Engineer: The target is an alkaline proteinase inhibitor/outer membrane lipoprotein Omp19 domain-containing protein, and the binder is a nanobody.

Target sequence: MIHNGCTYRTIAWLLVTFMMFFGDLAMASSLKLADPSQLAGKWQATLIANGGSPESQASTVCTLVLHANQTLGEGAECLSAWLGEQTTGWFTEPDGLAITGPEGSKVLFFSQHRDGFYQSTLKSGLIITLQR

Starting binder: QVQLVESGGGLVQAGGSLRLSCVVSGSISRINNVGWYRQAPGKQRELVAAIIGGTIPIYVDSVKGRFTISKDNAKKTVYLQMNSLKPEDTADYFCNLLGVRRDVADVWGQGTQVTVSS

Co-folded model of the target and the binder:
Amino acid sequence: MIHNGCTYRTIAWLLVTFMMFFGDLAMASSLKLADPSQLAGKWQATLIANGGSPESQASTVCTLVLHANQTLGEGAECLSAWLGEQTTGWFTEPDGLAITGPEGSKVLFFSQHRDGFYQSTLKSGLIITLQR
Amino acid sequence: QVQLVESGGGLVQAGGSLRLSCVVSGSISRINNVGWYRQAPGKQRELVAAIIGGTIPIYVDSVKGRFTISKDNAKKTVYLQMNSLKPEDTADYFCNLLGVRRDVADVWGQGTQVTVSS
């Protein structure tokens, strides 16, 4: 009778520990990379230059389509022109998303600043934002 | 692979005008982003004006209203019209293609000297 109680306590302890591990796994799963389908769609891409004051700021926009299959659609040529480099694809990263060229190498990284808003600062000091 | 040749500099009195040219050659089909920079003696090279996104001009505050950037893709040439010149505009002027690739963004020409006398 006492031995059966110890066995039940051991089983109960393992079940509680297992639930805690499932809880941790669920929390870890919520922190994993965004699925491409979550970011796929139409984005407003804005190229921004700043001449030192708000009155000296200029910008231009393109619609950029991110396909769920991690290719770029509409606006890929516009983004390529802004960067001076061919852009064909994209993928998600924990803190943002990356744009890729035809050989799959990263061309540009966008940091997520908030939901639906990503930003990249180029070496030249130009800024590109993705917003929807 | 890309080469930049600036021209059109010279000596001019304050209040005068000059037009700079930058001829781009090599493996580039079109000029989309381009900037004019200047470097005064003992100072760092600084941006003066740019065309972004193929069409949108930008100017730093010190030249706004006096300078006009333009380009001709057929001639692969970028221009800087400089009006109402001041002695503080005296510098070497350079063009640059504003891209992310090193073989574009790191390429500079010899520049063209602008000297504005008072």

How does it sit, numbering each chain sequentially?

Analyst: All structures and outcomes here are computed predictions, not assay measurements. CDR1 hydrogen-bonds to the backbone of target A81 and W82. CDR2 covers a patch including target L47, A49 and L126, while framework D61 hydrogen-bonds to target S53 and S56. CDR3 lies against target L83, E85, L122, S124 and L126, and its D106 forms a salt bridge with target K123.

Engineer: In CDR2, I58 rests against target A49, N50, G51, S56 and A58. How is binding affected by I58->T?

Analyst: Negatively, by prediction. The mutant has no reliable pose. Smaller, polar threonine probably covers this patch less well.

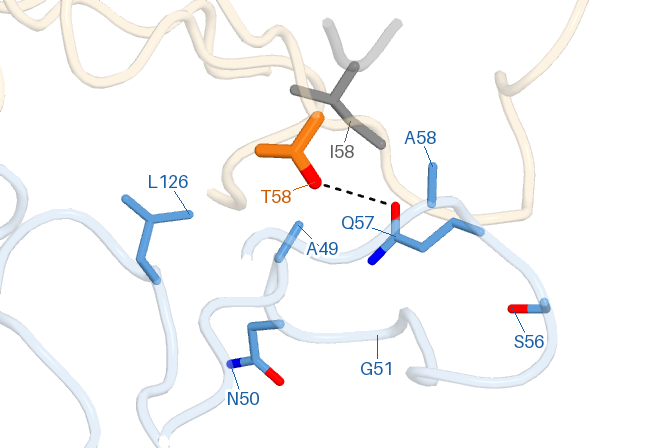
I58->T near target A49, N50 and G51, with the old side chain gray, the new one orange and target residues blue. Dashes in these pictures mark polar contacts in a single prediction; some don't hold up in repeat predictions, and the text doesn't count them.

Engineer: R102 in CDR3 has no steady contact. Is R102->E a gain or a loss?

Analyst: Seemingly a large predicted gain, and it becomes the baseline. The pose shifts, E102 meets target K123, and framework Y37 hydrogen-bonds to the backbone of target S124. Binder N33 takes over N32's bond to target A81. Replacing a positive charge with a negative one plausibly suits the lysine, though no salt bridge appears.

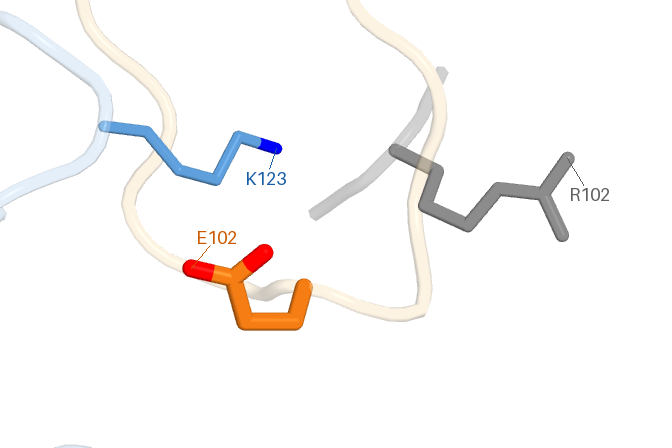
R102->E beside target K123, with the old binder laid onto the new pose.

Engineer: CDR2's I52 now touches target L47, W82 and L126. Evaluate I52->R: better binder, worse or equivalent?

Analyst: A far worse binder, as modelled, with no dependable pose. A long, charged side chain probably fits badly among those hydrophobic residues.

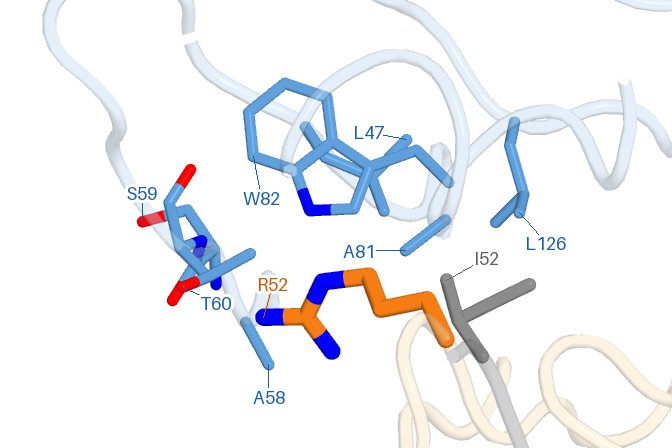
I52->R near target L47, W82 and L126.

Engineer: Suppose someone swaps in I52->V/P57->T/I58->L/V100->A. Besides I52's contacts, CDR2's P57 grazes target Q57, I58 touches target L47, A49 and L126, and CDR3's V100 meets target L83 and E85. Is that an upgrade?

Analyst: Yes, a predicted upgrade, and all four carry into the baseline. V52 keeps the same partners, L58 keeps target L47, and A100 keeps target L83. T57 makes a backbone hydrogen bond to target Q57, perhaps helped by the amide hydrogen that proline lacks. Framework L47 reaches target G125, while binder N33 loses its hydrogen bonds. This mutant alone cannot apportion the credit.

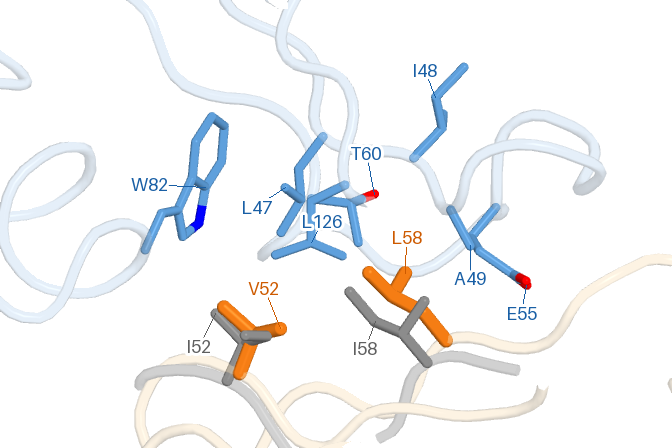
I58->L and I52->V near target L47, A49, W82 and L126.

Engineer: A100 touches just target L83. Does A100->Y reduce affinity?

Analyst: No, predicted affinity stays about level, so alanine remains. Tyrosine reaches target L83, E85, V107 and L122 and hydrogen-bonds to E85, while binder R101 loses its packing there. The site apparently has room for bulk without rewarding it.

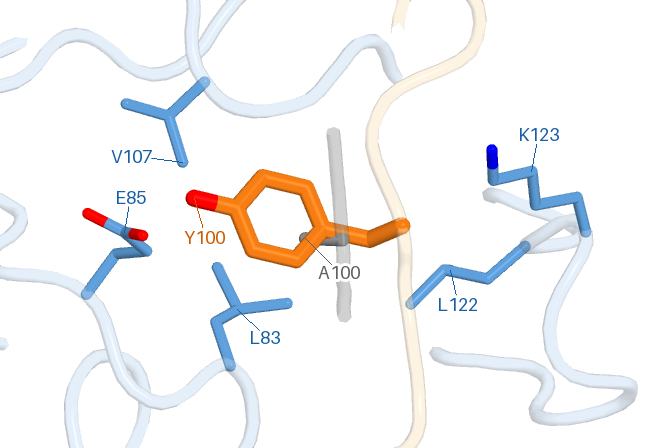
A100->Y among target L83, E85, V107 and L122.

Engineer: N33 in CDR1 only skims target A81 through G84. With N33->Q, should we expect improvement?

Analyst: No, expect no meaningful change, and the baseline stands. The longer amide hydrogen-bonds to the backbone of target W82 and touches G84, and binder G53 bonds to target A81. However, binder V52 loses target L47 and W82, so the changes may cancel.

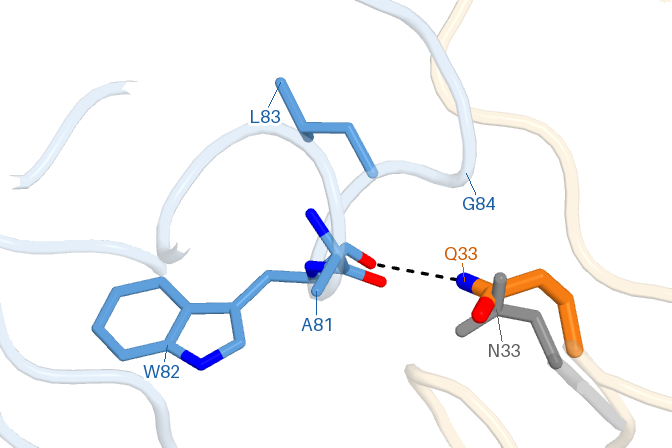
N33->Q beside target A81, W82, L83 and G84.

Engineer: CDR3's R101 lies against target E85 and forms a salt bridge with it. How is binding affected by R101->N?

Analyst: It isn't, really, in the prediction, so arginine stays. Asparagine still touches target E85, and binder A100 gains a backbone hydrogen bond with target L83. The salt bridge seems dispensable.

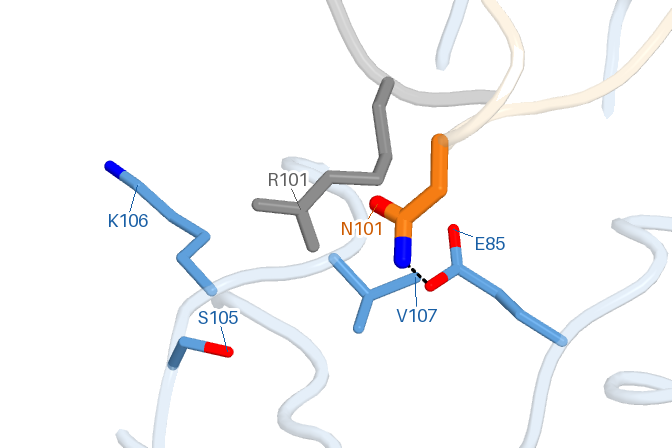
R101->N near target E85, S105 and V107.

Engineer: L58 touches target L47, and its neighbour Y59 brushes target A49, G52 and E55. In CDR3, L98 rests on target S124 and L126, and D106 pairs with target K123. Is L58->F/Y59->Q/L98->I/D106->H a gain or a loss?

Analyst: Seemingly a large loss in predicted binding. F58 touches more of the target, but Q59 only grazes A49, I98 loses L126, and H106 has no steady partner. Three supporting contacts also go: binder L47 with target G125, and the backbone bonds from binder T57 to target Q57 and binder D61 to target G51. No single substitution can be blamed.

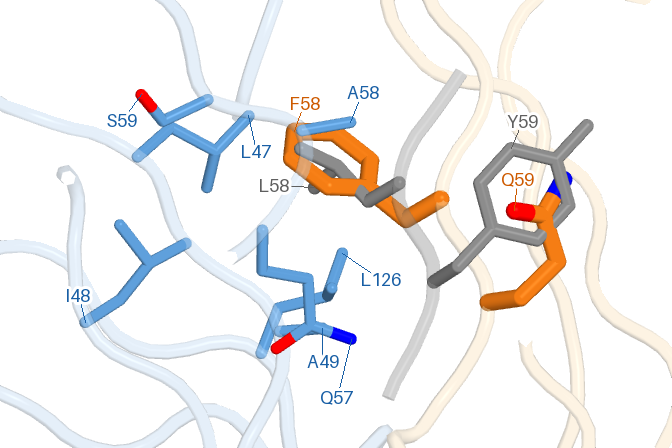
L58->F and Y59->Q near target L47, I48, A49 and A58.

Engineer: Evaluate V52->W/L58->W/L98->D/E102->T. V52 sits against target L47, W82 and L126, L58 against target L47, and L98 against target S124 and L126, while E102 now only grazes target K123.

Analyst: A far worse binder by prediction, with no trustworthy pose. Two tryptophans may crowd the hydrophobic patch, and aspartate would put charge beside target L126, but these effects cannot be separated.

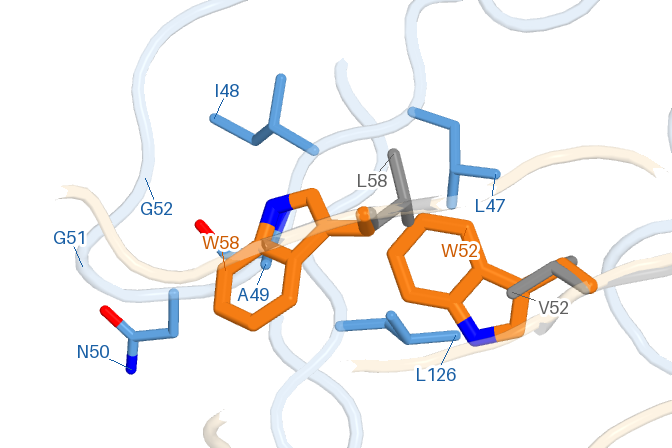
L58->W and V52->W near target L47, A49 and L126, with the mutant laid onto the earlier design's pose.

Engineer: Y59 has only glancing contact with target A49, G52 and E55. Would Y59->L alone be an upgrade?

Analyst: No, a predicted downgrade. Leucine just brushes target A49, and the same supporting contacts of binder L47, T57 and D61 disappear. Tyrosine may help hold this stretch of the binder in place.

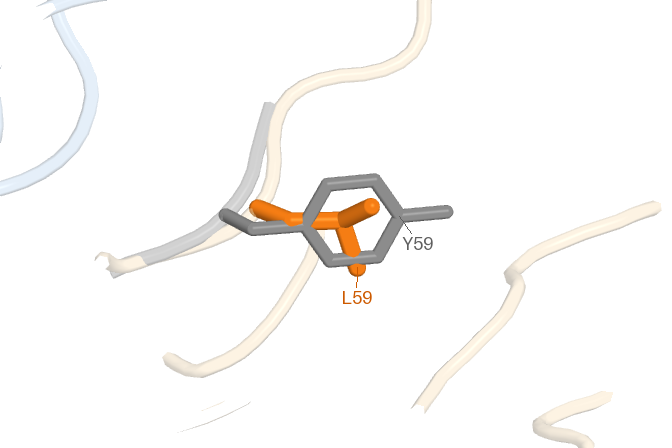
Y59->L, with no target residue close enough to be drawn.

Engineer: CDR1's I31 has no steady partner, and V52 meets target L47, W82 and L126. In CDR3, G99 skims target L83 and S124, and E102 skims target K123. Does I31->L/V52->I/G99->R/E102->D reduce affinity?

Analyst: Yes, it reduces predicted affinity. L31 stays unengaged, I52 misses target L126, and R99 and D102 touch only lightly around target K123. The three supporting contacts vanish again, even with Y59 present. Isoleucine serves at 52 in earlier baselines, so the culprit is unclear.

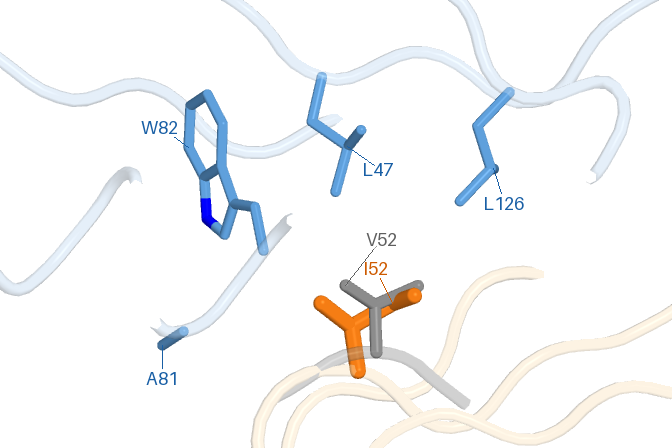
V52->I near target L47, A81, W82 and L126.

Engineer: Returning to R101 and its salt bridge with target E85, should we expect improvement from R101->Q?

Analyst: No, expect little change, and the baseline holds. Glutamine hardly reaches target E85, but binder A100 touches it and bonds to the backbone of target L83, while binder V104 meets target S124. As with asparagine, neighbours may compensate for the lost charge pair.

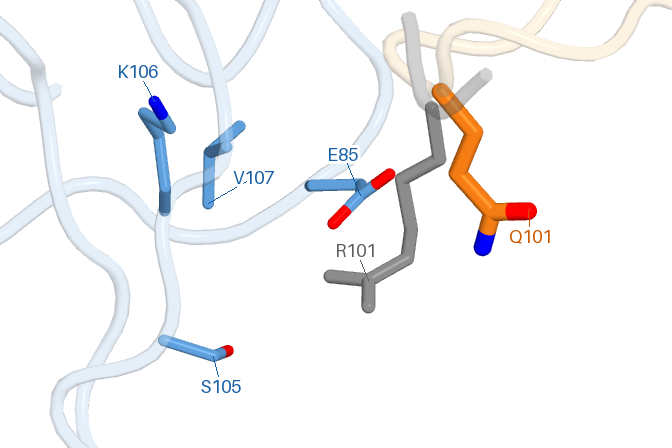
R101->Q near target E85, S105 and V107.

Engineer: How is binding affected by Y59->I, replacing that light touch on target A49, G52 and E55?

Analyst: Negatively, by a large predicted margin. The pose shifts and I59 just grazes target A58. Binder L58 gains target A49, A58 and S59, but the three supporting contacts go. Every replacement tried for Y59 loses them, suggesting a structural role for the tyrosine.

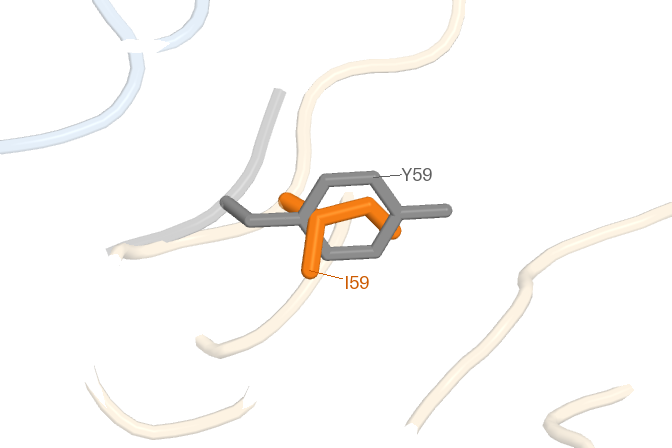
Y59->I, with no target residue near enough to show.

Engineer: CDR2's I56 touches target S59, and T57 bonds to target Q57. L98 covers target S124 and L126, and E102 brushes target K123. Is I56->P/T57->S/L98->F/E102->D a gain or a loss?

Analyst: Seemingly a large predicted loss. Yet P56 touches target S59 and T60, S57 keeps the backbone bond, F98 keeps both partners, and D102 lies against target K123. The contacts don't explain this result.

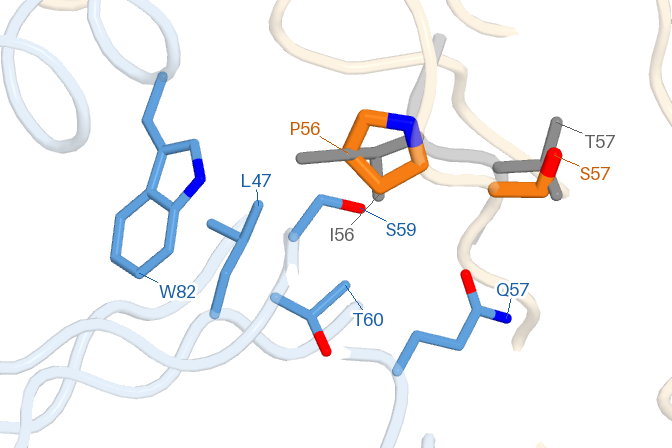
I56->P and T57->S near target Q57, S59 and T60.

Engineer: Evaluate T57->P, which restores the starting residue where threonine makes its backbone bond to target Q57.

Analyst: A far worse binder, as computed. Proline has no steady contact and the pose shifts. Binder L47, V52 and D61 lose their contacts with target G125, W82 and G51, respectively. Proline restricts the backbone and cannot donate a hydrogen bond, which probably unsettles this arrangement. That suggests P57->T contributes to the earlier combined gain.

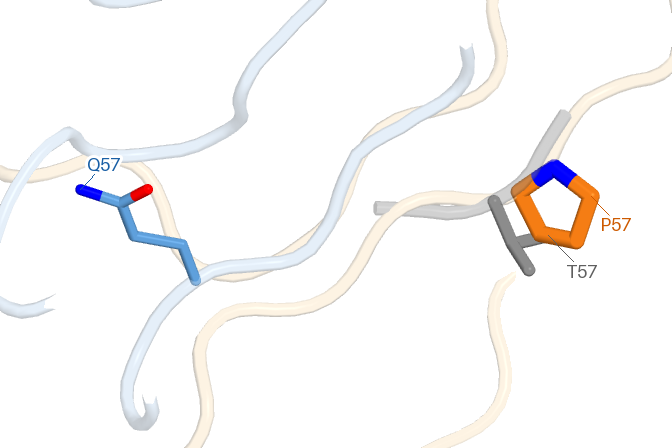
T57->P beside target Q57.

Engineer: G53 in CDR2 only just reaches target A81. Suppose someone swaps in G53->A. Is that an upgrade?

Analyst: Yes, a predicted upgrade, and it becomes the baseline. Alanine settles against target A81. Its methyl group probably fills a small gap and may also steady the loop.

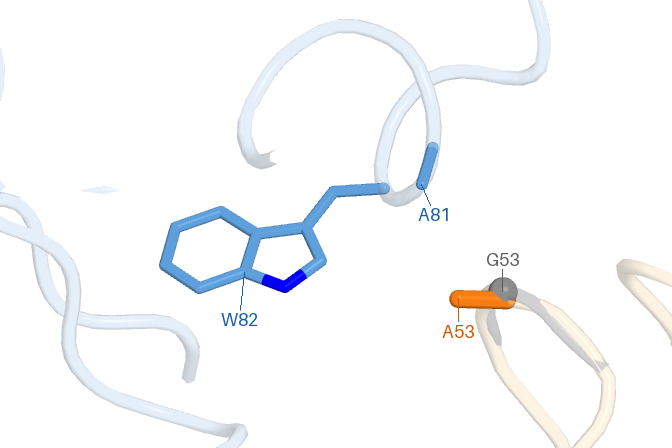
G53->A beside target A81 and W82.

Engineer: Which design is best overall?

Analyst: That last mutant, carrying I52->V/G53->A/P57->T/I58->L/V100->A/R102->E. It is predicted to bind far better than the start, with a confidently modelled interface.

Final binder: QVQLVESGGGLVQAGGSLRLSCVVSGSISRINNVGWYRQAPGKQRELVAAIVAGTITLYVDSVKGRFTISKDNAKKTVYLQMNSLKPEDTADYFCNLLGAREDVADVWGQGTQVTVSS

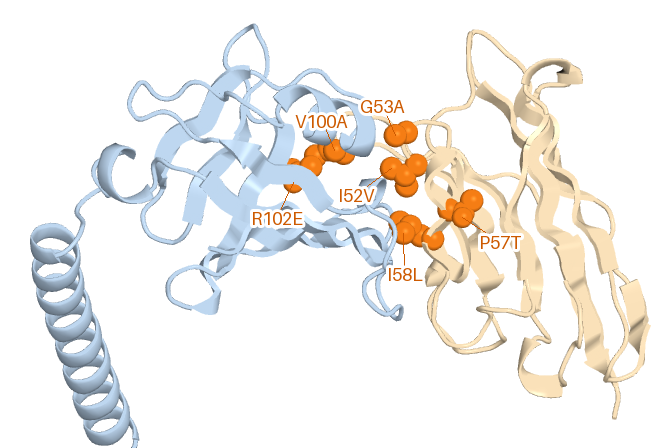
The final complex, with the target pale blue, the binder pale orange and side chains that differ from the start as orange spheres.

Engineer: What does this target want from a binder?

Analyst: The predictions favor modest hydrophobic side chains: binder V52, I56 and L58 around target L47, with V52 also reaching W82 and L126. Binder A53 covers target A81, and L98 covers target S124 and L126. They also favor a backbone at 57 that can bond to target Q57, tyrosine at 59, and glutamate over arginine at 102, near target K123. The framework contributes too, with Y37, L47, D61 and K64 meeting target S124, G125, G51 to S53, and E55, respectively.

Binder positions 33, 100 and 101 tolerate the substitutions tried, and extra contacts there bring no predicted benefit. The predictions argue against arginine at 52, threonine at 58, proline at 57 and replacing Y59. Bulky aromatics at 52 or 58 and changes to L98 appear only in losing combinations, so the case against them is less certain.